# Designing a minibinder against ribosomal protein bS6

The target is small ribosomal subunit protein bS6, from the Terrabacteria group.

Target sequence: MRKYETVFIVNPDLDDEATEAVVEKILDTINNTKGEVVKADKWGTKKLAYEVQDYKAGYYTVVNFKGEAETVDELERVYRITDTILKFLILKDEE

Starting minibinder: SDEKREQMSSIVTKILKKLEENGDPEEKAEYEDAMKALKEAETEEEFEAAILGIIALLMDRLN

The predicted pose of the binder on its target:
Amino acid sequence: MRKYETVFIVNPDLDDEATEAVVEKILDTINNTKGEVVKADKWGTKKLAYEVQDYKAGYYTVVNFKGEAETVDELERVYRITDTILKFLILKDEE
Amino acid sequence: SDEKREQMSSIVTKILKKLEENGDPEEKAEYEDAMKALKEAETEEEFEAAILGIIALLMDRLN
């Protein structure tokens, strides 16, 4: 298994329950594809220092996980079809 | 906290390395305002806002 870090931004207009459901969906995706969530840090709704693409804020979550190619492929697929996730990035730890 | 700041800095560093590998100086120039905000930040809230904005901008470039 390889180490990864993913950052995703949830639509800041969701209420807390909807936001948590989105985050849990991502964690479940990792766990259901032979991955292992190492740490999930909910940074919360944050105001941006400047506007980015129609948004002045976003709900940021950072997840450190271990996984296989299947884990990353499915995570990307889920990100792309989840309308409430505004932006995402998956980073491979080179260590 | 110190741990959160290290995590944020690590993410920005990884993103900047990817942008430098692509060799696109326009992308570097576009986040100069965000980098200035980071250098001028006096509170933890200002520091976080600058870093999170950088991350959001760079996600657009990498996706």

Nothing here is measured: all structures and outcomes are computed predictions.

1. With A56G, predicted binding comes out about equal to that of the starting design, our first incumbent. A56, in the binder's third helix, has no steady contact with the target, so losing its methyl group plausibly costs little. The variant cannot be placed reliably on the target, however, which limits any structural reading. Alanine stays.

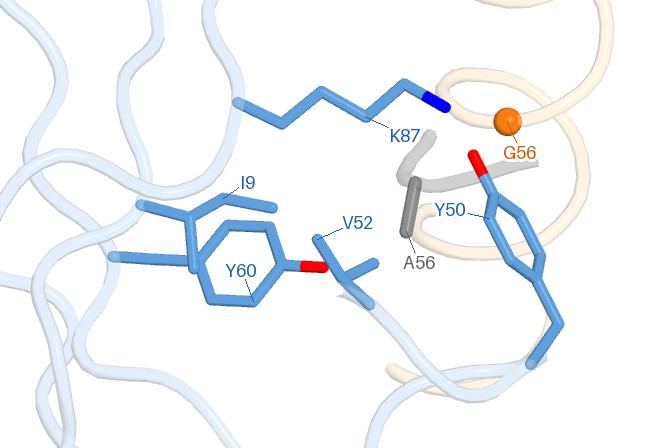
A56G near the target's Y50, V52 and Y60, with the old side chain in gray, the new one in orange and target residues in blue. Only one of the repeated predictions is pictured each time, with dashes for its possible hydrogen bonds; the text counts only contacts that most of the models share.

2. A change is made to the binder: E48S/A56D. The predicted outcome for binding is a decline. The binder's E48, also in helix 3, forms a salt bridge with the target's K46, and a short, neutral serine cannot do that. Aspartate meanwhile adds a charge at position 56. With the modelled arrangement uncertain, either substitution could be responsible, and neither is kept.

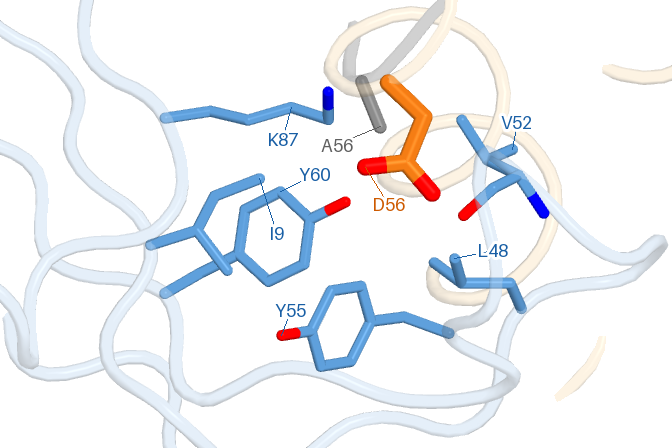
A56D, with the variant laid onto the earlier design's pose, near the target's I9, L48, V52 and Y60.

3. The K14E/E48K variant is predicted to bind the target worse. In the incumbent, K14 on helix 1 pairs with the target's acidic E5 and D93, while E48 pairs with its basic K46. Reversing both charges would turn attraction into repulsion at each site. That is a likely explanation, though no trustworthy pose confirms it, and the original charges remain.

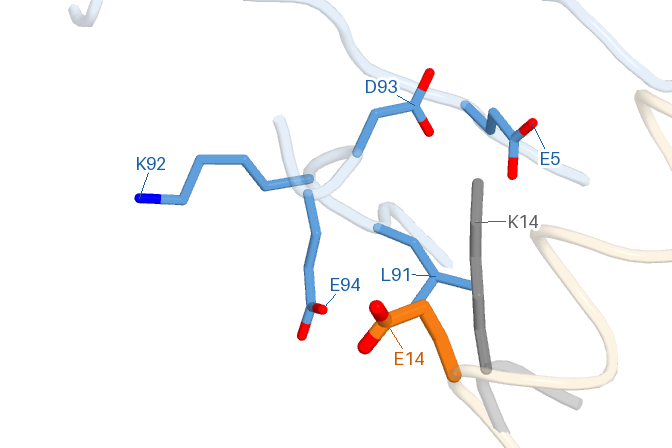
K14E beside the target's E5, K92, D93 and E94.

4. Predicted binding strength for the E3Q variant seems level with the incumbent's. Near the start of helix 1, neither glutamate nor glutamine touches the target consistently. Elsewhere, the binder's Q7 gains a hydrogen bond to the target's W43 and the binder's A49 meets the target's L48, to no clear benefit. E3 is retained.

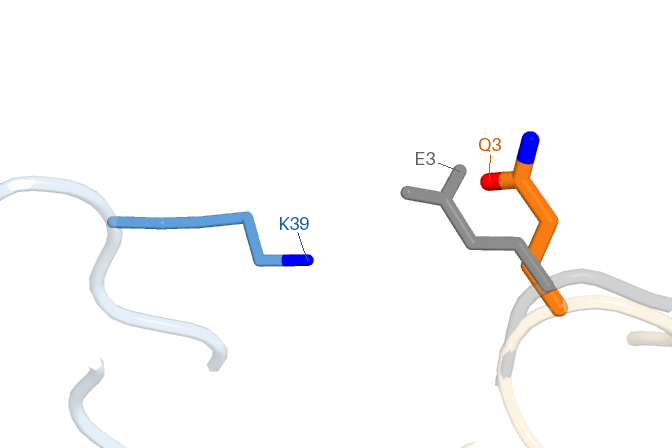
E3Q with the target's K39.

5. Following L62Q, this binder is expected to bind the target more tightly. At the end of helix 3, leucine rests against the target's L89. Glutamine preserves that contact and adds a hydrogen bond to the backbone of the target's I90, while its own backbone bonds to the target's R80. The binder's I11 and I15 lose some packing, yet the trade appears worthwhile, perhaps because an amide can satisfy exposed backbone groups on a strand. This variant becomes the incumbent.

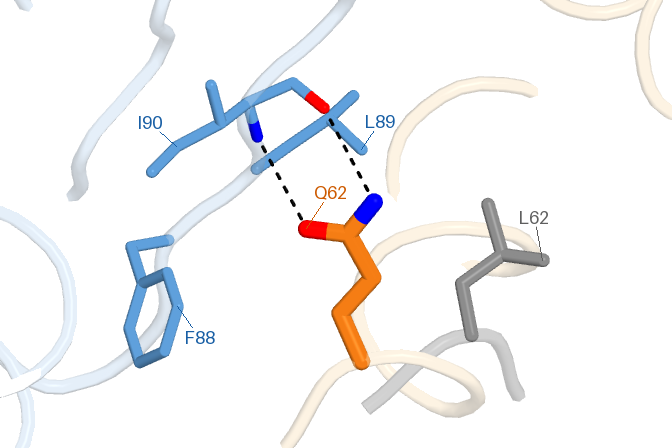
L62Q alongside the target's F88, L89 and I90.

6. For this binder, N63Q is binding-neutral in the prediction. The terminal asparagine lies against the target's K87 and F88 and hydrogen-bonds to the F88 backbone. The longer glutamine gives up F88, still touches K87 and now hydrogen-bonds to it. One polar contact seems to substitute for another, and N63 stays.

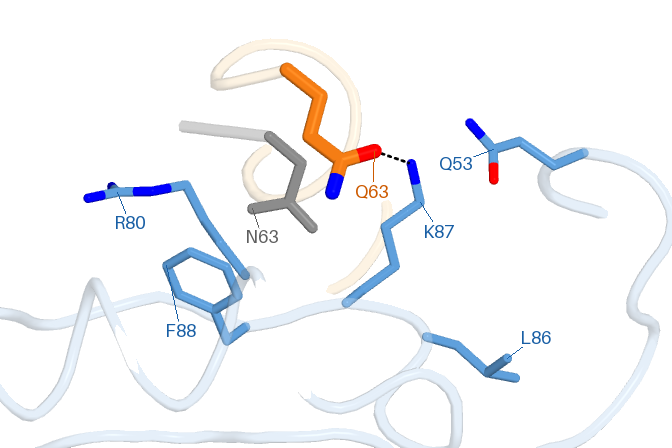
N63Q near the target's R80, L86, K87 and F88.

7. With E48A, predicted binding comes out far weaker than for the incumbent. The glutamate both lies along the target's K46 and pairs with its charge, whereas alanine has neither the reach nor the carboxylate. The variant has no dependable pose, but this lone substitution shows that E48 matters in the model, probably as an anchor on K46. It may account for part of the declines in steps 2 and 3. The glutamate is kept.

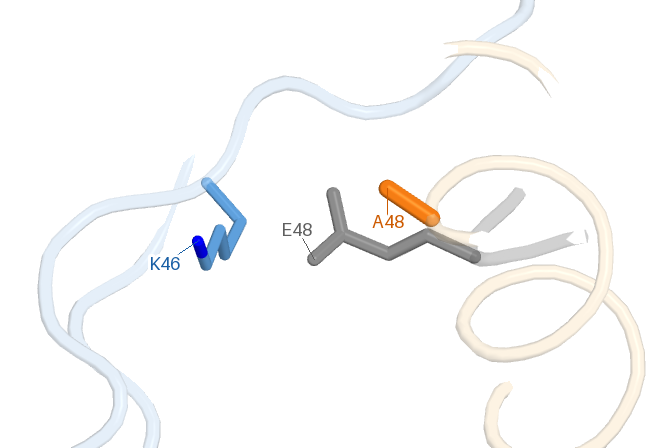
E48A opposite the target's K46.

8. The binder next receives M8W/M59V, and the predicted outcome is a decline in binding. M8, in helix 1, leans on the target's W43. M59, in helix 3, spreads across the target's V7, I9, K87, F88 and L89. Tryptophan may crowd the first site, and valine may be too short for the second. The variant's placement is too uncertain to tell, and both methionines remain.

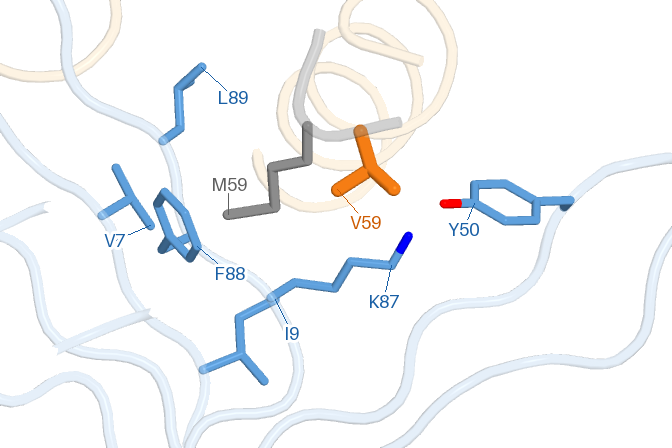
M59V among the target's V7, I9, K87, F88 and L89.

9. The M59V/D60V variant binds the target worse in the model, again without a reliable pose. Besides shortening M59, it removes the binder's D60, which forms a salt bridge with the target's K87 and both touches and hydrogen-bonds to its Y50. Valine offers no such polar chemistry and is a poor helix former. M59V is common to this step and the previous one, making it a suspect, but it has not been tested alone. The pair is dropped.

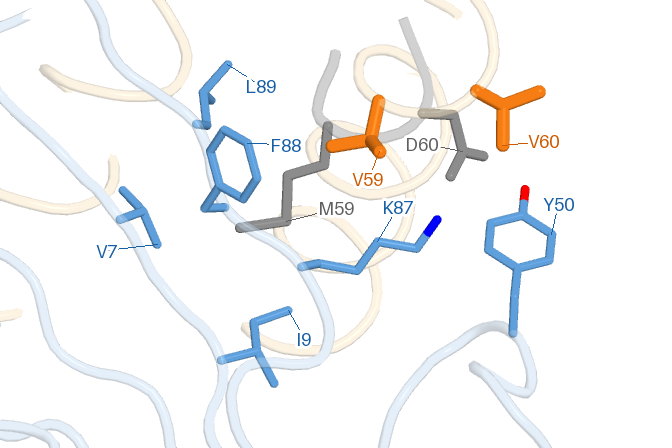
M59V/D60V near the target's V7, I9, Y50, K87 and L89.

10. Computed binding strength for the G53L/A56Q variant is far higher than for the incumbent. These positions sit a turn apart on helix 3, facing a target loop. G53 only grazes the target's A49, and A56 by now touches its Y50. Leucine covers both A49 and Y50, while glutamine rests on the target's L48 and Y50 and hydrogen-bonds to the backbone of A49 and Y50. The backbone of Q56 also bonds to Y50.

Further along, the binder's L58 picks up the target's L91, and the N63 backbone reaches the target's R80. The larger side chains seem to take hold of an underused loop, though their separate shares are unknown. Both are carried forward in the new incumbent.

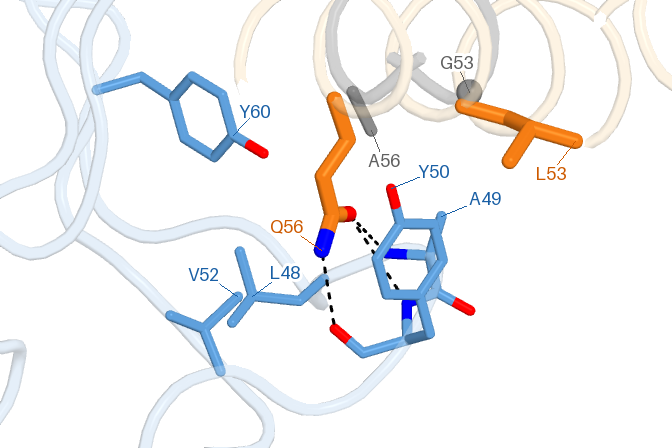
G53L/A56Q against the target's L48, A49 and Y50.

11. Following K4E/N63Q, the binder is predicted to hold the target about as tightly as the incumbent does. In helix 1, glutamate replaces a lysine that sits near the target's like-charged K46, creating a salt bridge while still touching the target's W43. At the other end, Q63 keeps the bond to the target's F88 backbone, but its K87 contact goes, as do the backbone bonds from positions 62 and 63 to the target's R80. The effects could cancel, or both could be small. Neither substitution is adopted.

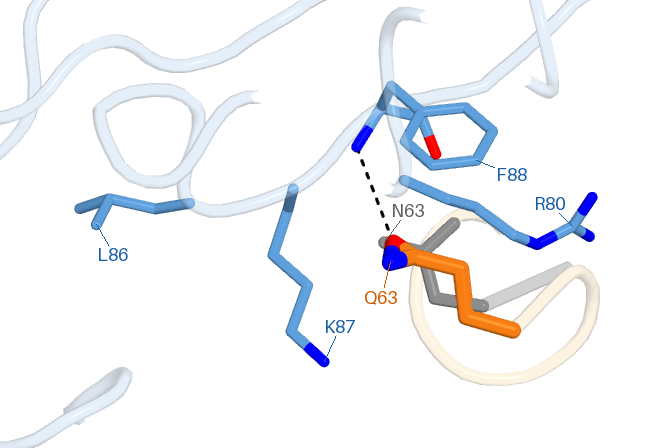
N63Q with the target's R80, K87 and F88.

12. For this binder, E48M/D60M greatly hinders predicted binding. M48 settles against the target's W43 and leaves K46 behind. M60 still touches the target's Y50, but loses the hydrogen bond to it and the salt bridge to the target's K87. The backbone bond from the binder's Q56 to Y50 also disappears, and new contacts along helix 1 do not compensate. Hydrophobic bulk appears a poor replacement for these acids, although the loss at position 48 might suffice by itself. Both acids stay.

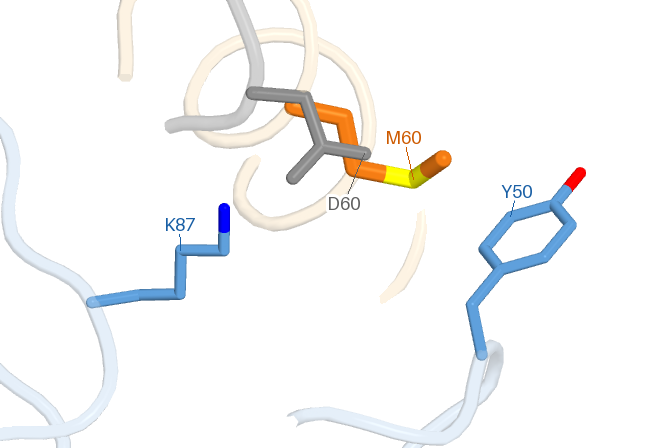
D60M beside the target's Y50 and K87.

13. With E48D/N63Y, modelled binding comes out far weaker than for the incumbent. Aspartate keeps the salt bridge to the target's K46 but no longer packs against it. Tyrosine lies on the target's F88 and L89 and bonds to the I90 backbone, while the binder's Q62 loses L89 and both terminal residues lose the target's R80. The shorter acid may fit poorly, the ring may displace its neighbor, or both. A surviving salt bridge is evidently no guarantee, and the pair is discarded.

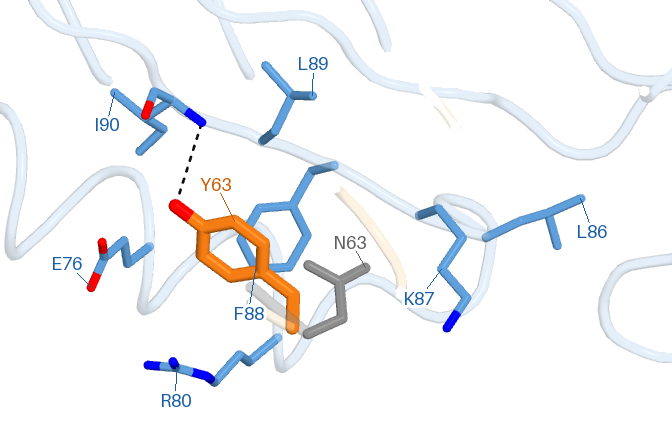
N63Y near the target's R80, F88, L89 and I90.

14. A single substitution is made, L52A, and the predicted result is a decline in binding. This helix 3 leucine nestles among the target's W43, K46 and Y60. Alanine only brushes the target's K47, A49 and Y60, and the binder's I11 and N63 also lose contacts. The smaller side chain probably leaves a gap beside the aromatic rings, so leucine is retained.

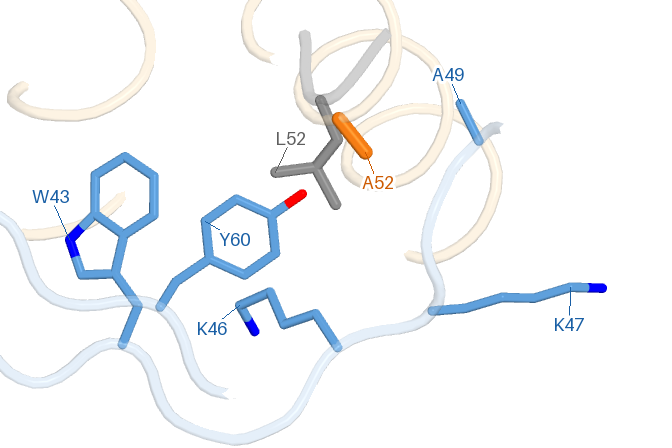
L52A among the target's W43, K46, K47, A49 and Y60.

15. The K4E variant is expected to bind the target about as well as the incumbent. As in step 11, it keeps the contact with the target's W43 and turns a like-charge encounter with K46 into a salt bridge. That sounds favorable, and the contacts do not explain why it brings no gain. It does suggest that step 11 hid no large opposing effects. K4 remains.

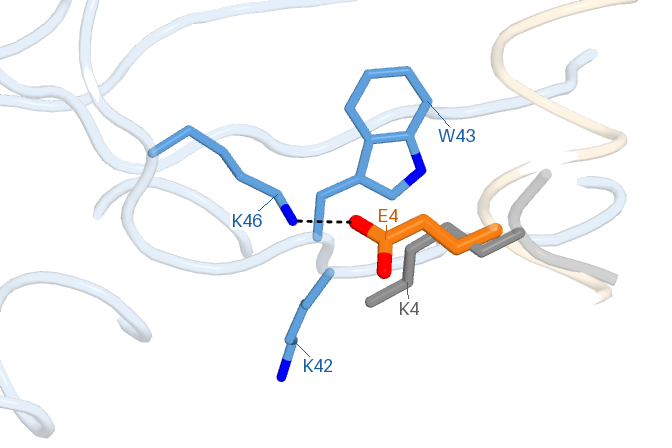
K4E near the target's K42, W43 and K46.

16. Binding strength for the E3K variant seems level with the incumbent's in the prediction. Position 3 again makes no lasting contact, which is probably why acid, amide and base are all tolerated. Elsewhere, the binder's E21 comes near the target's similarly charged E94 without apparent cost. The incumbent is unchanged.

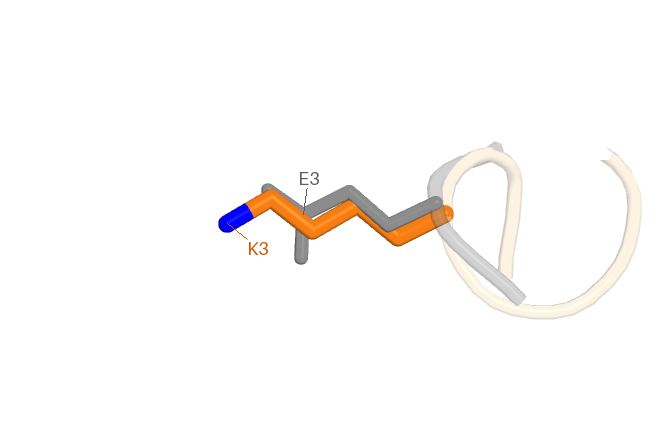
E3K, with no target residue close enough to be drawn.

17. Following L53N/I55T, this binder is predicted to bind the target much less tightly. Both substitutions put polar groups in place of hydrophobic ones on helix 3. N53 still meets the target's A49 but loses Y50, and T55 touches the target's V7 where isoleucine touched W43. The binder's L58 and N63 also let go of the target's L91 and R80, respectively. Reduced cover over the aromatic rings is a plausible cause, though the two substitutions cannot be separated. Neither is kept.

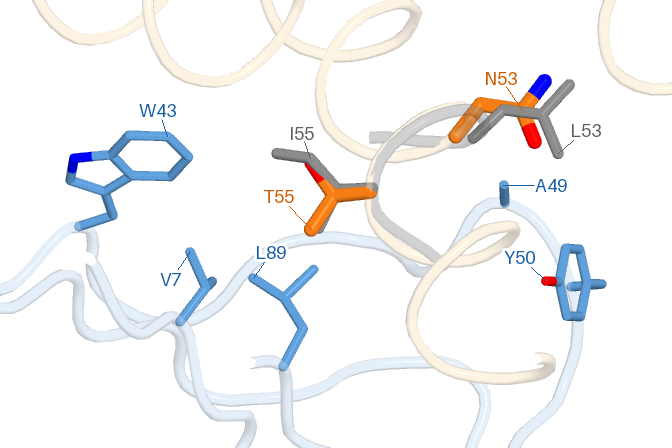
L53N/I55T near the target's V7, W43, A49 and Y50.

The best design overall is the incumbent from step 10. It carries G53L/A56Q/L62Q and is predicted to bind far better than the starting design, with a confidently modelled interface.

Final sequence: SDEKREQMSSIVTKILKKLEENGDPEEKAEYEDAMKALKEAETEEEFEAAILLIIQLLMDRQN

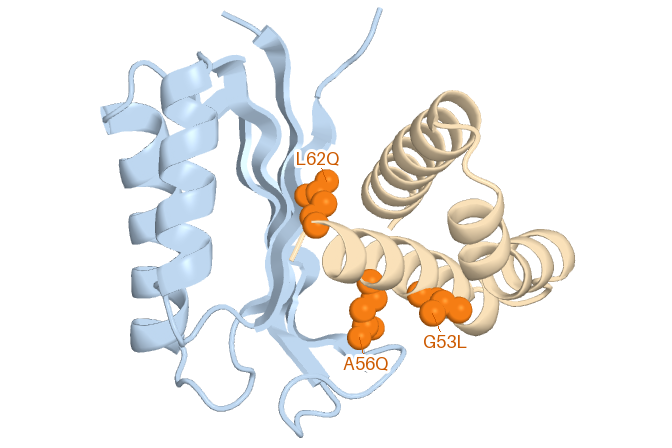
The final complex, with the target in pale blue, the binder in pale orange and the side chains changed by G53L/A56Q/L62Q as orange spheres.

The predictions favor a binder that covers the target's strands with sizeable hydrophobic side chains. L52, against the target's W43 and Y60, has the most direct support. The binder's M8, I11 and I55 also meet W43, and M59 spans the patch around the target's V7, I9 and L89, although none of these is tested alone.

Around that core, the predictions favor amides that can reach the target's backbone: Q62 at I90, and Q56, together with hydrophobic L53, at the A49 and Y50 loop. They also favor matched charges, above all the binder's E48 against the target's K46. Its K14, facing the target's E5 and D93, and D60, facing K87, look worth keeping on the less direct evidence of paired substitutions.

Positions 3 and 4 tolerate charge reversal, and position 63 accepts either amide, all without predicted gain. The changes to avoid are replacing E48, shrinking L52 and, more tentatively, disrupting the other established salt bridges or making the hydrophobic contacts of helix 3 at positions 53, 55 and 59 smaller or more polar.